A nanobody against a bacterial STAS domain

The surface this nanobody covers on its target, a bacterial STAS domain-containing protein, is made of a strand, the loop that follows it and one face of a neighbouring helix. Nonpolar side chains lie there among arginines and glutamates. All structures and outcomes described here are computed, and none comes from an assay.

The target sequence is: MGYPYVLRAGGPLQVSTVHPAQRVIRAPAVLGLPTREEFRHAANELMDEMAEGNGQLVVDLSETREVDSSGLNVLVMIHRHASDRRQAVVLRGVGPQLEYLLVLTKLDDLFAFEPGVPTPPRG

The starting nanobody is: QVQLVESGGGLVQVGGSLRLSCVVSGSVPVHSSVGWYRQAPGKRREMVADIDVDGDQNYAGSVKGRFTISRDNAKKTSYLQMNNVKPEDTGVYYCRLILFMSYWGQGTQVTVSS

Computed backbone of the complex, before any changes:
Amino acid sequence: MGYPYVLRAGGPLQVSTVHPAQRVIRAPAVLGLPTREEFRHAANELMDEMAEGNGQLVVDLSETREVDSSGLNVLVMIHRHASDRRQAVVLRGVGPQLEYLLVLTKLDDLFAFEPGVPTPPRG
Amino acid sequence: QVQLVESGGGLVQVGGSLRLSCVVSGSVPVHSSVGWYRQAPGKRREMVADIDVDGDQNYAGSVKGRFTISRDNAKKTSYLQMNNVKPEDTGVYYCRLILFMSYWGQGTQVTVSS
């Protein structure tokens, strides 16, 4: 994993590998115990592929119908991992019920939000 | 059971071209991110190219302008067109499918020779 930088006076000028500044992962229809660990692992892998101090992970919840307490905990753990890397987490397509739960639990402060993307046409 | 099968690897001369294919078998929704990664001996696996769930293509700087990723959703296949290959492109190439979890192929060897 590389991060482009320029050393200030007295050091060598380094050209580093450019990595994506954004990765997108789609959450399952039900984010809870059956899916949470594999989802968390895949999300963490995507964050690890972006440079520290840069990048954002978009968690696409547009087709997620249900998030239980373990699913909320996974979102917190994803935020914690991103925070440790100085990256951001954006929740996309959060429905009204999940939005209410995030506000009620005060978890909405951990994330940025964006509107959902329409389901792509079947090809 | 989801399986990814790469093909198209092999020996290619410096400056030459090679096309890798990855076929997804099994019951998988079409809304997936697909990608190609590579691992040279003694190095970490690195992203080469992907197509995210929004359909945007992303490339590593080292391959930009030389490699092209594409997909055919009807065939459940992704492709990596490798043009103007260099010795540093040598390695095992893996396809990856990302839904809410990652699926990986077993890899195909690409060896660039002079």

Residues are numbered sequentially along each chain, not by an antibody scheme. Every swap is made in the binder and compared with the reference, the best design up to that point.

The first trial is p.Ser32Asp, at a CDR1 serine with no steady target contact. Once it is introduced, the predicted interaction weakens. The variant has no reliable placement on the target. Lost contacts cannot explain this, though the added charge may disturb the loop.

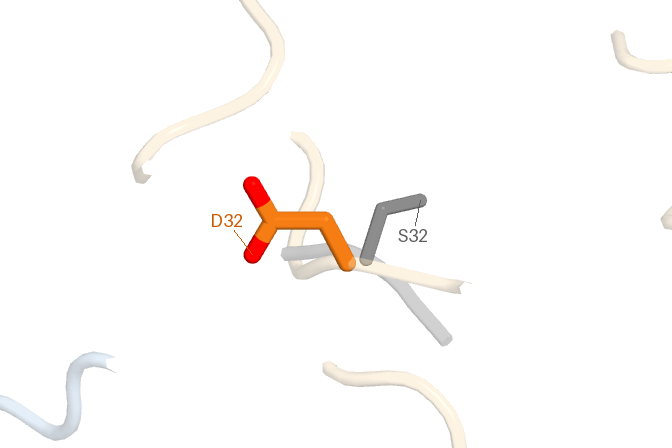
Close-up of p.Ser32Asp laid onto the reference pose, with the old side chain gray and the new one orange; target residues, blue in these views, are too distant to be drawn here. Here and below, any dashes link polar atoms that lie close in one sampled model; the discussion ignores those that don't recur across predictions.

The swap p.Ile98Leu alters a CDR3 residue that rests against the target's Ile25. The model suggests that it leaves affinity much higher than before, and it enters the reference. Leu98 lies against Leu46 on the target helix, while the binder's Tyr37 loses its hydrogen bond to target Arg23. Leucine branches one carbon farther from the backbone than isoleucine, which probably lets the same nonpolar bulk fit better against the helix.

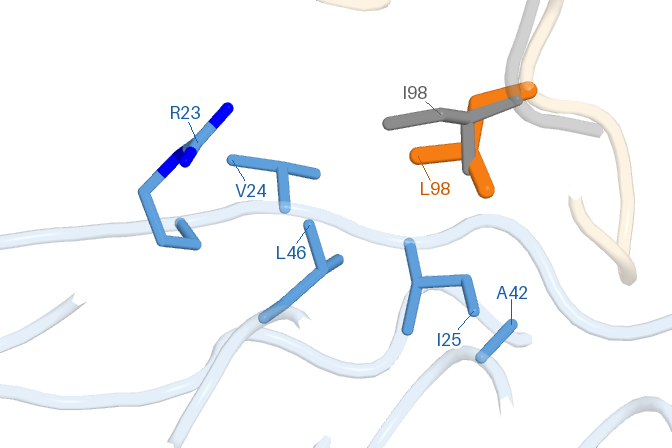
The p.Ile98Leu swap with target Arg23, Val24, Ile25, Ala42 and Leu46.

In CDR2, p.Asp52Thr replaces an aspartate that only grazes the target's Val24. In the model, it seems to diminish affinity sharply. The binding arrangement becomes uncertain. So faint a contact hardly accounts for the loss, and the aspartate may instead help to shape its own loop.

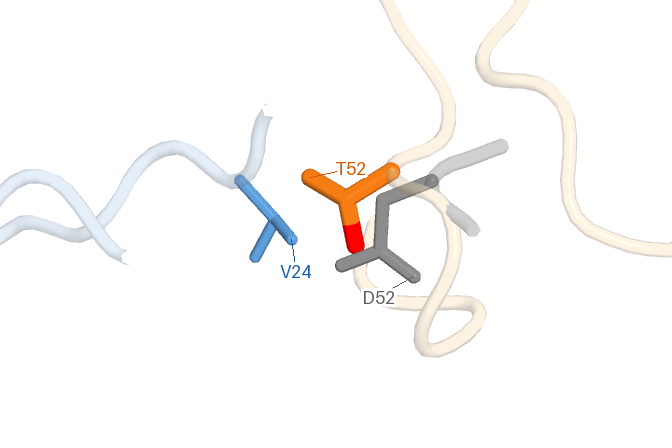
The p.Asp52Thr swap beside target Val24.

The next trial assesses p.Phe100Arg, at a CDR3 ring that sits against the target's Ala27, Pro28, Thr35 and Phe39. The binder is predicted to underperform the reference by a wide margin. No dependable pose emerges. A flexible, charged side chain is probably a poor substitute for an aromatic ring on this largely nonpolar patch.

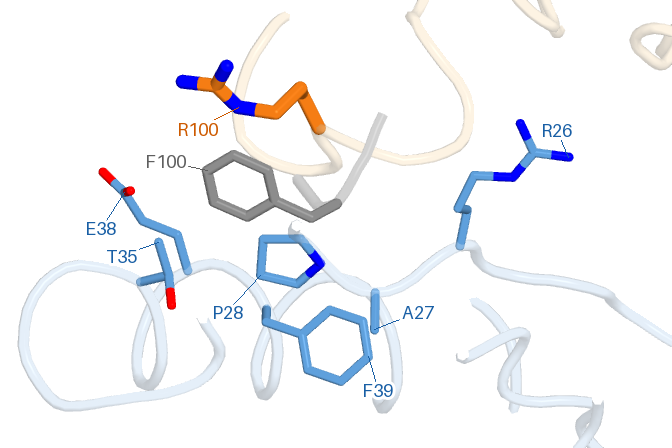
The p.Phe100Arg swap laid onto the reference pose, with target Arg26, Ala27, Pro28, Thr35, Glu38 and Phe39.

The swap p.Ser102Gly concerns a CDR3 serine that hydrogen-bonds to the target's Glu45. Once it is introduced, the computed interaction weakens greatly. The model cannot place the variant with confidence. Glycine has no hydroxyl to offer the glutamate and also loosens the backbone, and either could be responsible.

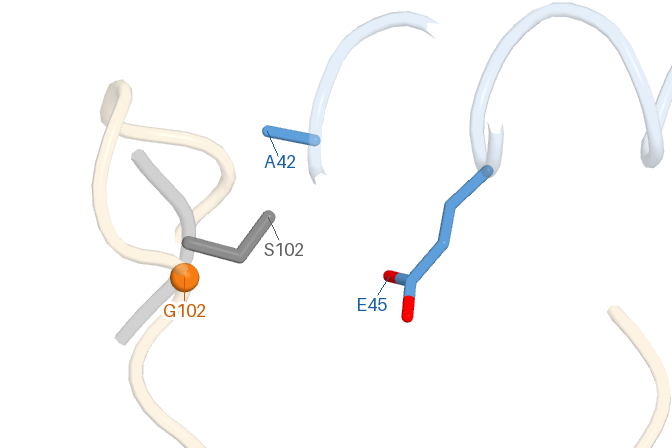
The p.Ser102Gly swap with target Ala42 and Glu45.

One position earlier, p.Met101Ser replaces a methionine lying against the target's Glu38. The model suggests that this leaves affinity lower than before. Ser101 still touches Glu38, so the partner is unchanged. The longer methionine presumably covers more of the glutamate's carbon chain.

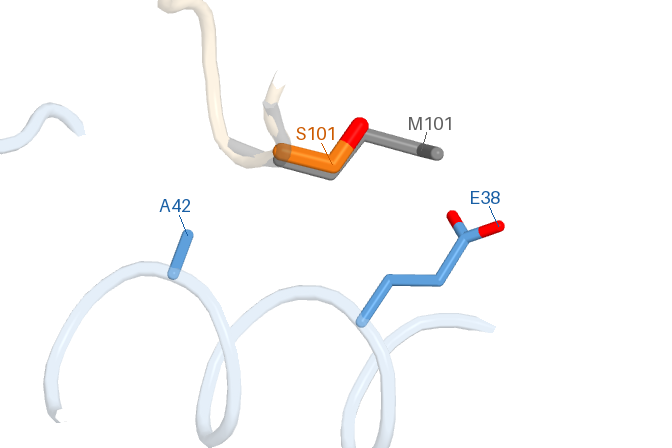
The p.Met101Ser swap with target Glu38 and Ala42.

Back in CDR1, p.His31Ser changes a histidine that brushes the target's Arg26. It seems to leave predicted affinity about intact, and the reference keeps histidine. Ser31 forms a hydrogen bond to Arg26. That brings no evident gain, perhaps because an exposed hydrogen bond merely replaces one with water.

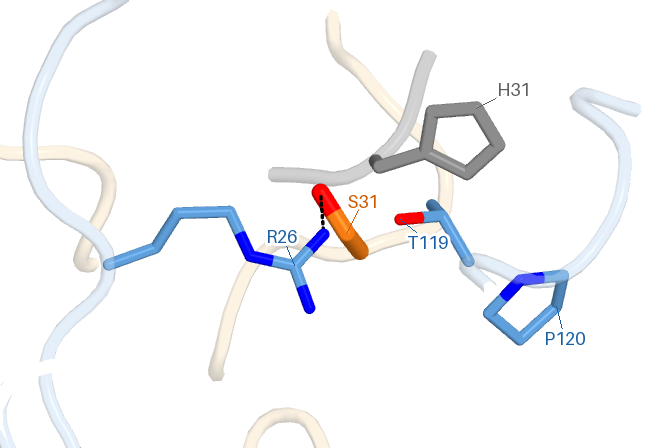
The p.His31Ser swap with target Arg26, Thr119 and Pro120.

With p.Leu98Tyr, the leucine that meets the target's Leu46 gives way to an aromatic residue. The binder is expected to fall far short of the reference. Its position on the target is no longer well defined. The long, rigid tyrosine probably does not fit the space between strand and helix.

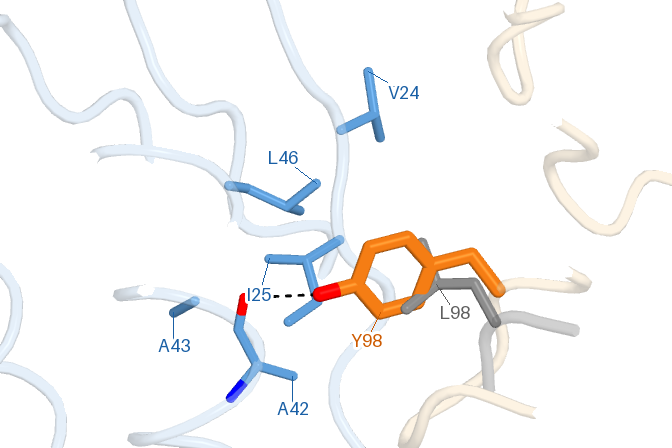
The p.Leu98Tyr swap with target Val24, Ile25, Ala42, Ala43 and Leu46.

The swap p.Leu98Ala puts a methyl group in place of that same leucine, the partner of target Leu46. Once it is introduced, the predicted interaction weakens severely. Again the pose is unresolved. Alanine is likely too short to reach the helix, so the site appears sensitive to too little bulk as well as too much.

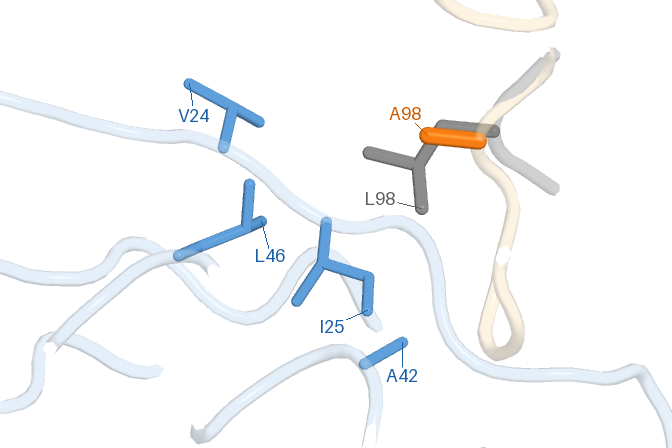
The p.Leu98Ala swap laid onto the reference pose, with target Val24, Ile25, Ala42 and Leu46.

In p.Phe100Leu, an aliphatic side chain replaces the ring that covers the target's Ala27, Pro28, Thr35 and Phe39. The model suggests that affinity ends up much lower than before. It finds no trustworthy arrangement for the pair. Nonpolar character alone seems insufficient here, as leucine lacks the broad, flat face that suits proline and phenylalanine partners.

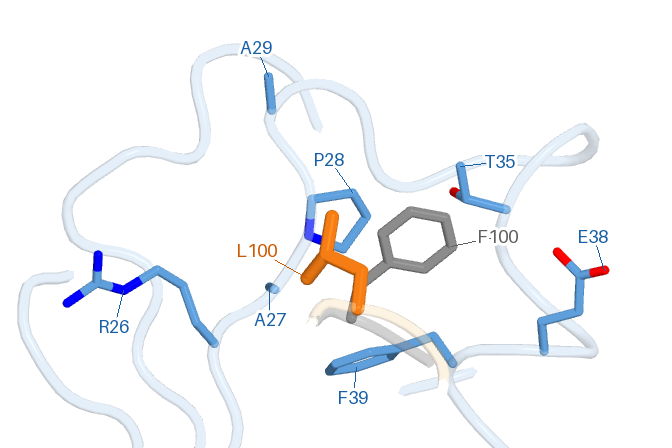
The p.Phe100Leu swap laid onto the reference pose, with target Arg26, Ala27, Pro28, Ala29, Thr35, Glu38 and Phe39.

The swap p.Phe100Tyr adds a hydroxyl to the same ring, on the same patch of the target. It seems to enhance computed affinity, and the reference now carries both Leu98 and Tyr100. The tyrosine stays against Pro28, Thr35 and Phe39, although Ala27 drops out of contact in this model. Keeping the ring probably preserves the fit, but no new hydrogen bond appears to explain the gain.

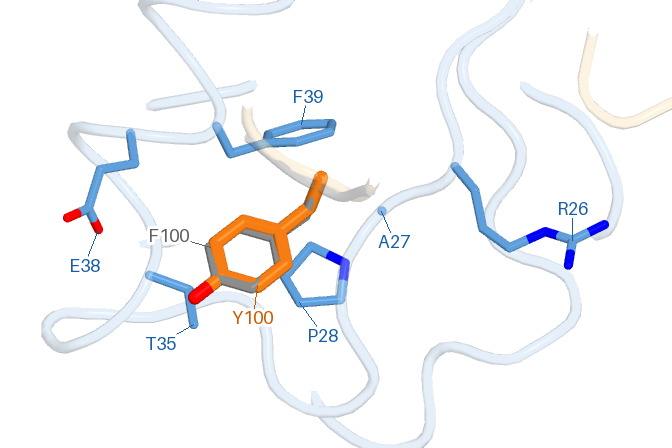
The p.Phe100Tyr swap with target Arg26, Ala27, Pro28, Thr35, Glu38 and Phe39.

On this background p.Ser32Asp is assessed again, with the serine still lacking a stable partner on the target. The binder is predicted to underperform the reference heavily. As before, it cannot be docked with any certainty. Similar results on two backgrounds suggest that aspartate is unwelcome here, for reasons the contacts do not reveal.

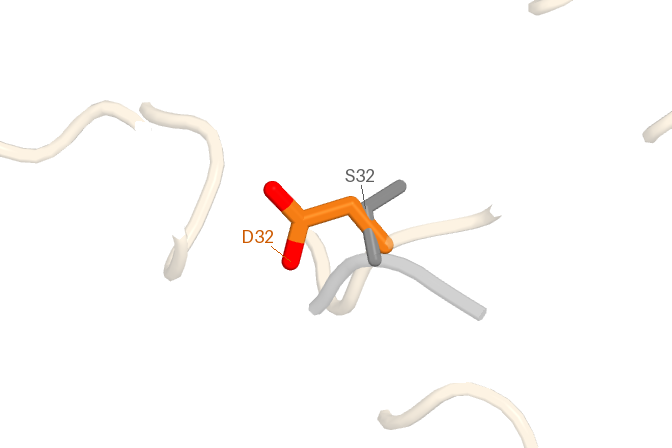
The p.Ser32Asp swap laid onto the reference pose, with no target residue near enough to be drawn.

The swap p.His31Ile replaces a histidine that, in the current reference, leans on the target's Arg26 and Thr119. Once it is introduced, the modelled interaction persists essentially unaltered, and histidine stays. Ile31 makes only glancing contact with Arg26 and Pro120, while the binder's Leu98 picks up target Ile25. Since histidine, serine and isoleucine fare alike, this position probably contributes little that is specific.

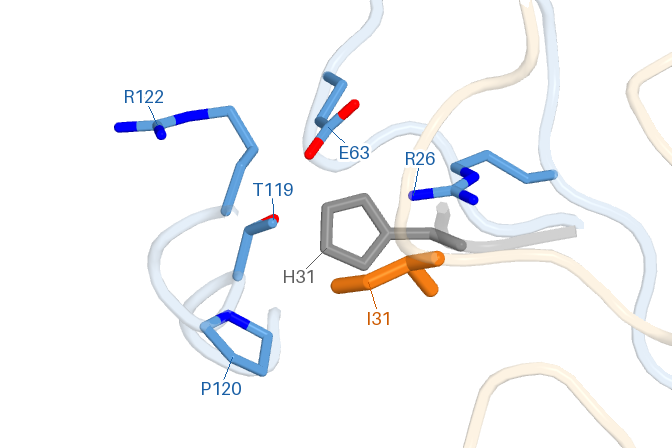
The p.His31Ile swap with target Arg26, Glu63, Thr119, Pro120 and Arg122.

In CDR3, p.Leu99Thr changes a leucine that skims the target's Ile25 and Arg26. The model suggests that it leaves affinity higher than before, and Thr99 joins Leu98 and Tyr100 in the reference. The threonine touches the same two residues just as lightly, so contacts do not explain the improvement. A smaller, more polar, β-branched residue may suit the solvent or steady the loop between its two neighbours.

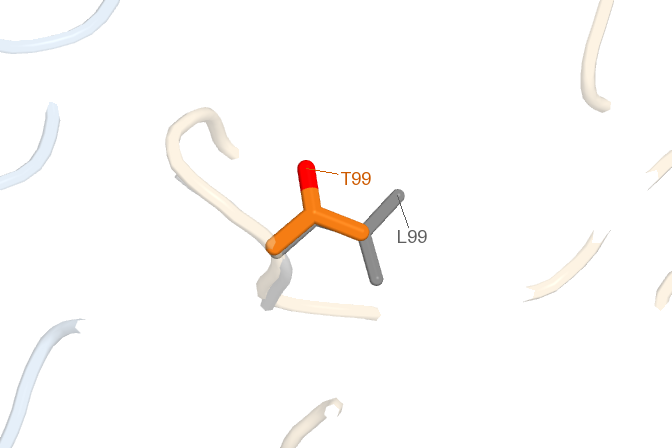
The p.Leu99Thr swap, with no target residue near enough to be drawn.

The swap p.Asp54Trp replaces a CDR2 aspartate that forms a salt bridge with the target's Arg92 while lying near the like charge of target Asp60. It seems to diminish predicted affinity. Trp54 settles against Val24, and the binder's Val53 loses its own contact with that residue. Relief from Asp60 apparently does not repay the loss of the salt bridge and of the valine's contact.

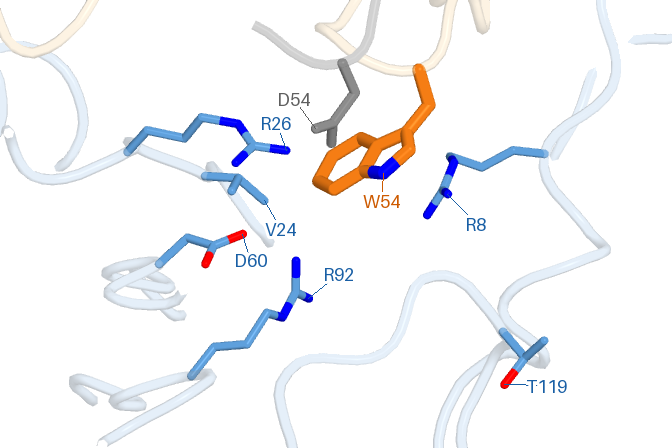
The p.Asp54Trp swap with target Arg8, Val24, Arg26, Asp60, Arg92 and Thr119.

The next trial assesses p.Leu98Val, again at the residue resting on the target's Leu46. The binder is expected to perform far below the reference. Val98 contacts Ile25 instead, as the original isoleucine did, and the binder's Asp54 is no longer close to target Asp60. Both β-branched residues meet the strand and miss Leu46, which supports the inference that leucine's reach toward the helix is what counts.

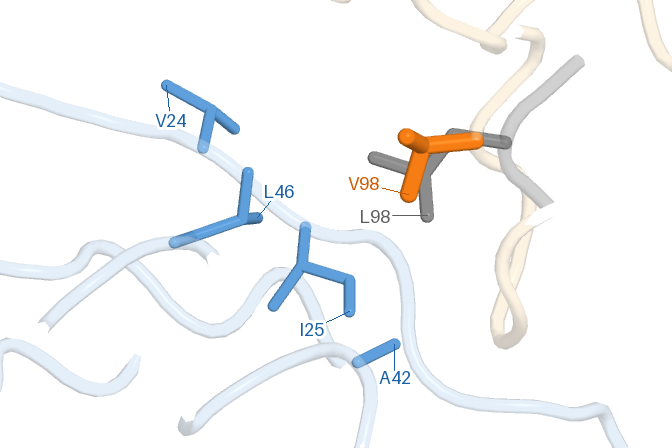
The p.Leu98Val swap with target Val24, Ile25, Ala42 and Leu46.

The swap p.Asp50Lys reverses the charge of a CDR2 residue that lightly touches the target's Arg23, its salt-bridge partner in the starting design. Once it is introduced, the computed interaction weakens drastically. The model settles on no credible pose. Lysine would bring positive charge close to the arginine, and repulsion is a plausible cause.

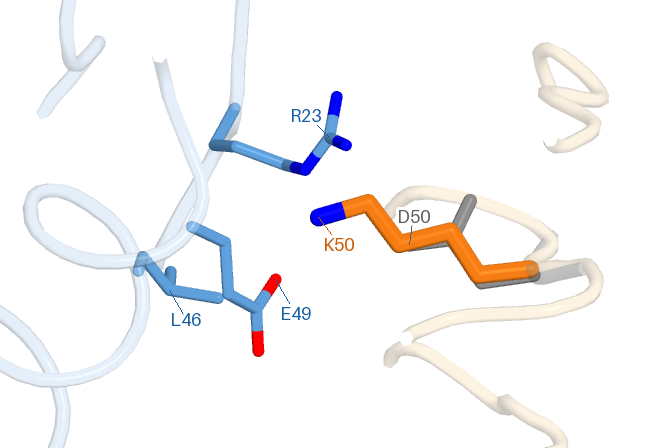
The p.Asp50Lys swap laid onto the reference pose, with target Arg23, Leu46 and Glu49.

Also in CDR2, p.Val53His replaces the valine that nestles against the target's Val24. The model suggests that this leaves affinity lower than before. His53 only grazes Arg26 and Thr119, and the binder's Asp54 loses both its salt bridge to Arg92 and its proximity to Asp60. The larger, more polar ring probably shifts the loop, giving up a nonpolar contact and a neighbouring ion pair together.

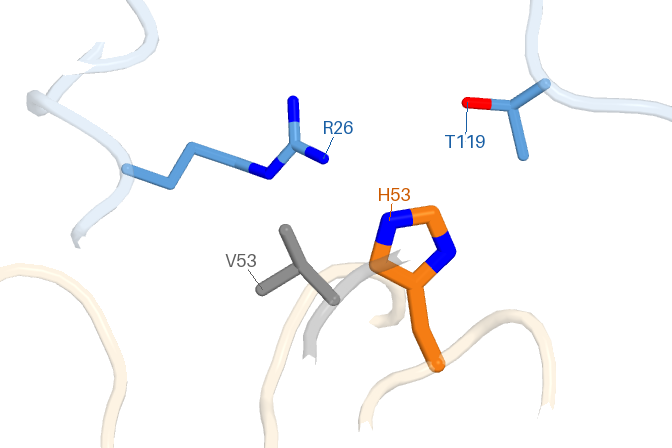
The p.Val53His swap, with the reference binder laid onto the new pose, beside target Arg26 and Thr119.

The swap p.Tyr100Ala changes the tyrosine that, in the current reference, spans the target's Ala27, Pro28, Thr35 and Phe39. It seems to diminish modelled affinity greatly. Ala100 retains only Pro28. A methyl group leaves most of the patch uncovered, in keeping with the idea that this site needs an aromatic ring.

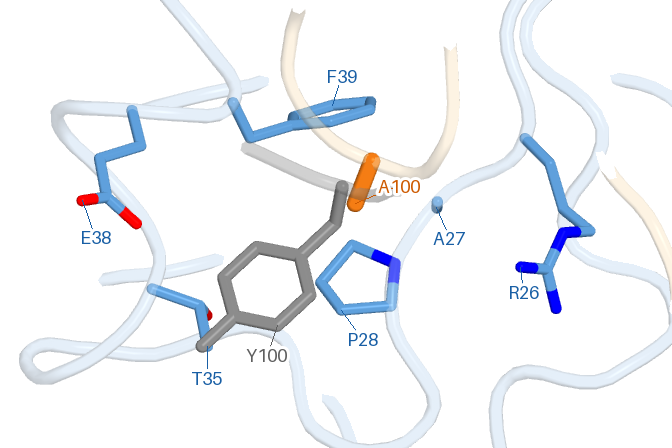
The p.Tyr100Ala swap with target Arg26, Ala27, Pro28, Thr35, Glu38 and Phe39.

The best design overall is p.Ile98Leu/p.Leu99Thr/p.Phe100Tyr, with three consecutive swaps in CDR3. It is predicted to bind far better than the starting nanobody, and its interface is modelled with confidence.

Its sequence is: QVQLVESGGGLVQVGGSLRLSCVVSGSVPVHSSVGWYRQAPGKRREMVADIDVDGDQNYAGSVKGRFTISRDNAKKTSYLQMNNVKPEDTGVYYCRLLTYMSYWGQGTQVTVSS

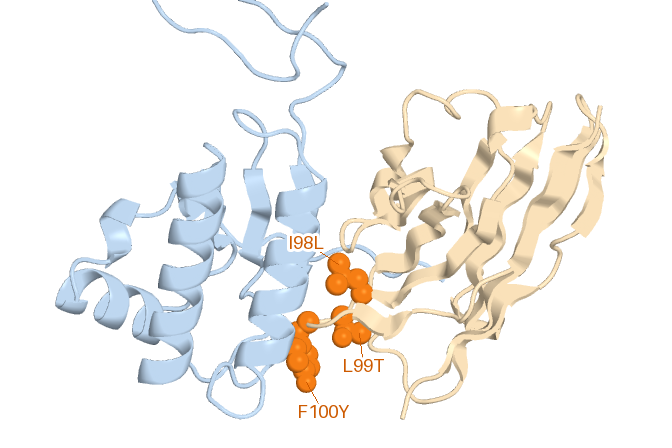
The whole final complex, with the target pale blue, the binder pale orange and the side chains that differ from the start shown as orange spheres.

Against this target, the predictions favor a CDR3 with two closely fitted side chains. Position 98 needs leucine to reach the target's Leu46, and smaller, β-branched or aromatic alternatives all fare worse. Position 100 needs an aromatic ring over the target's Ala27, Pro28, Thr35 and Phe39, with tyrosine ahead of phenylalanine. Between them, threonine is preferred to leucine. Beyond them, the predictions favor keeping Met101 against target Glu38 and Ser102 hydrogen-bonded to target Glu45.

In CDR2, they favor the small nonpolar Val53 against target Val24 and the acidic Asp54 paired with target Arg92. The binder's Tyr37 and Arg96 both engage target Glu49, but neither is varied, so their importance is untested. Position 31 accepts serine or isoleucine without benefit. The changes to avoid are positive charge at 50 or 100, the tested bulky rings at 53 and 54, aspartate at 32 and threonine at 52. The last two suggest that residues with little or no target contact can still matter to predicted binding.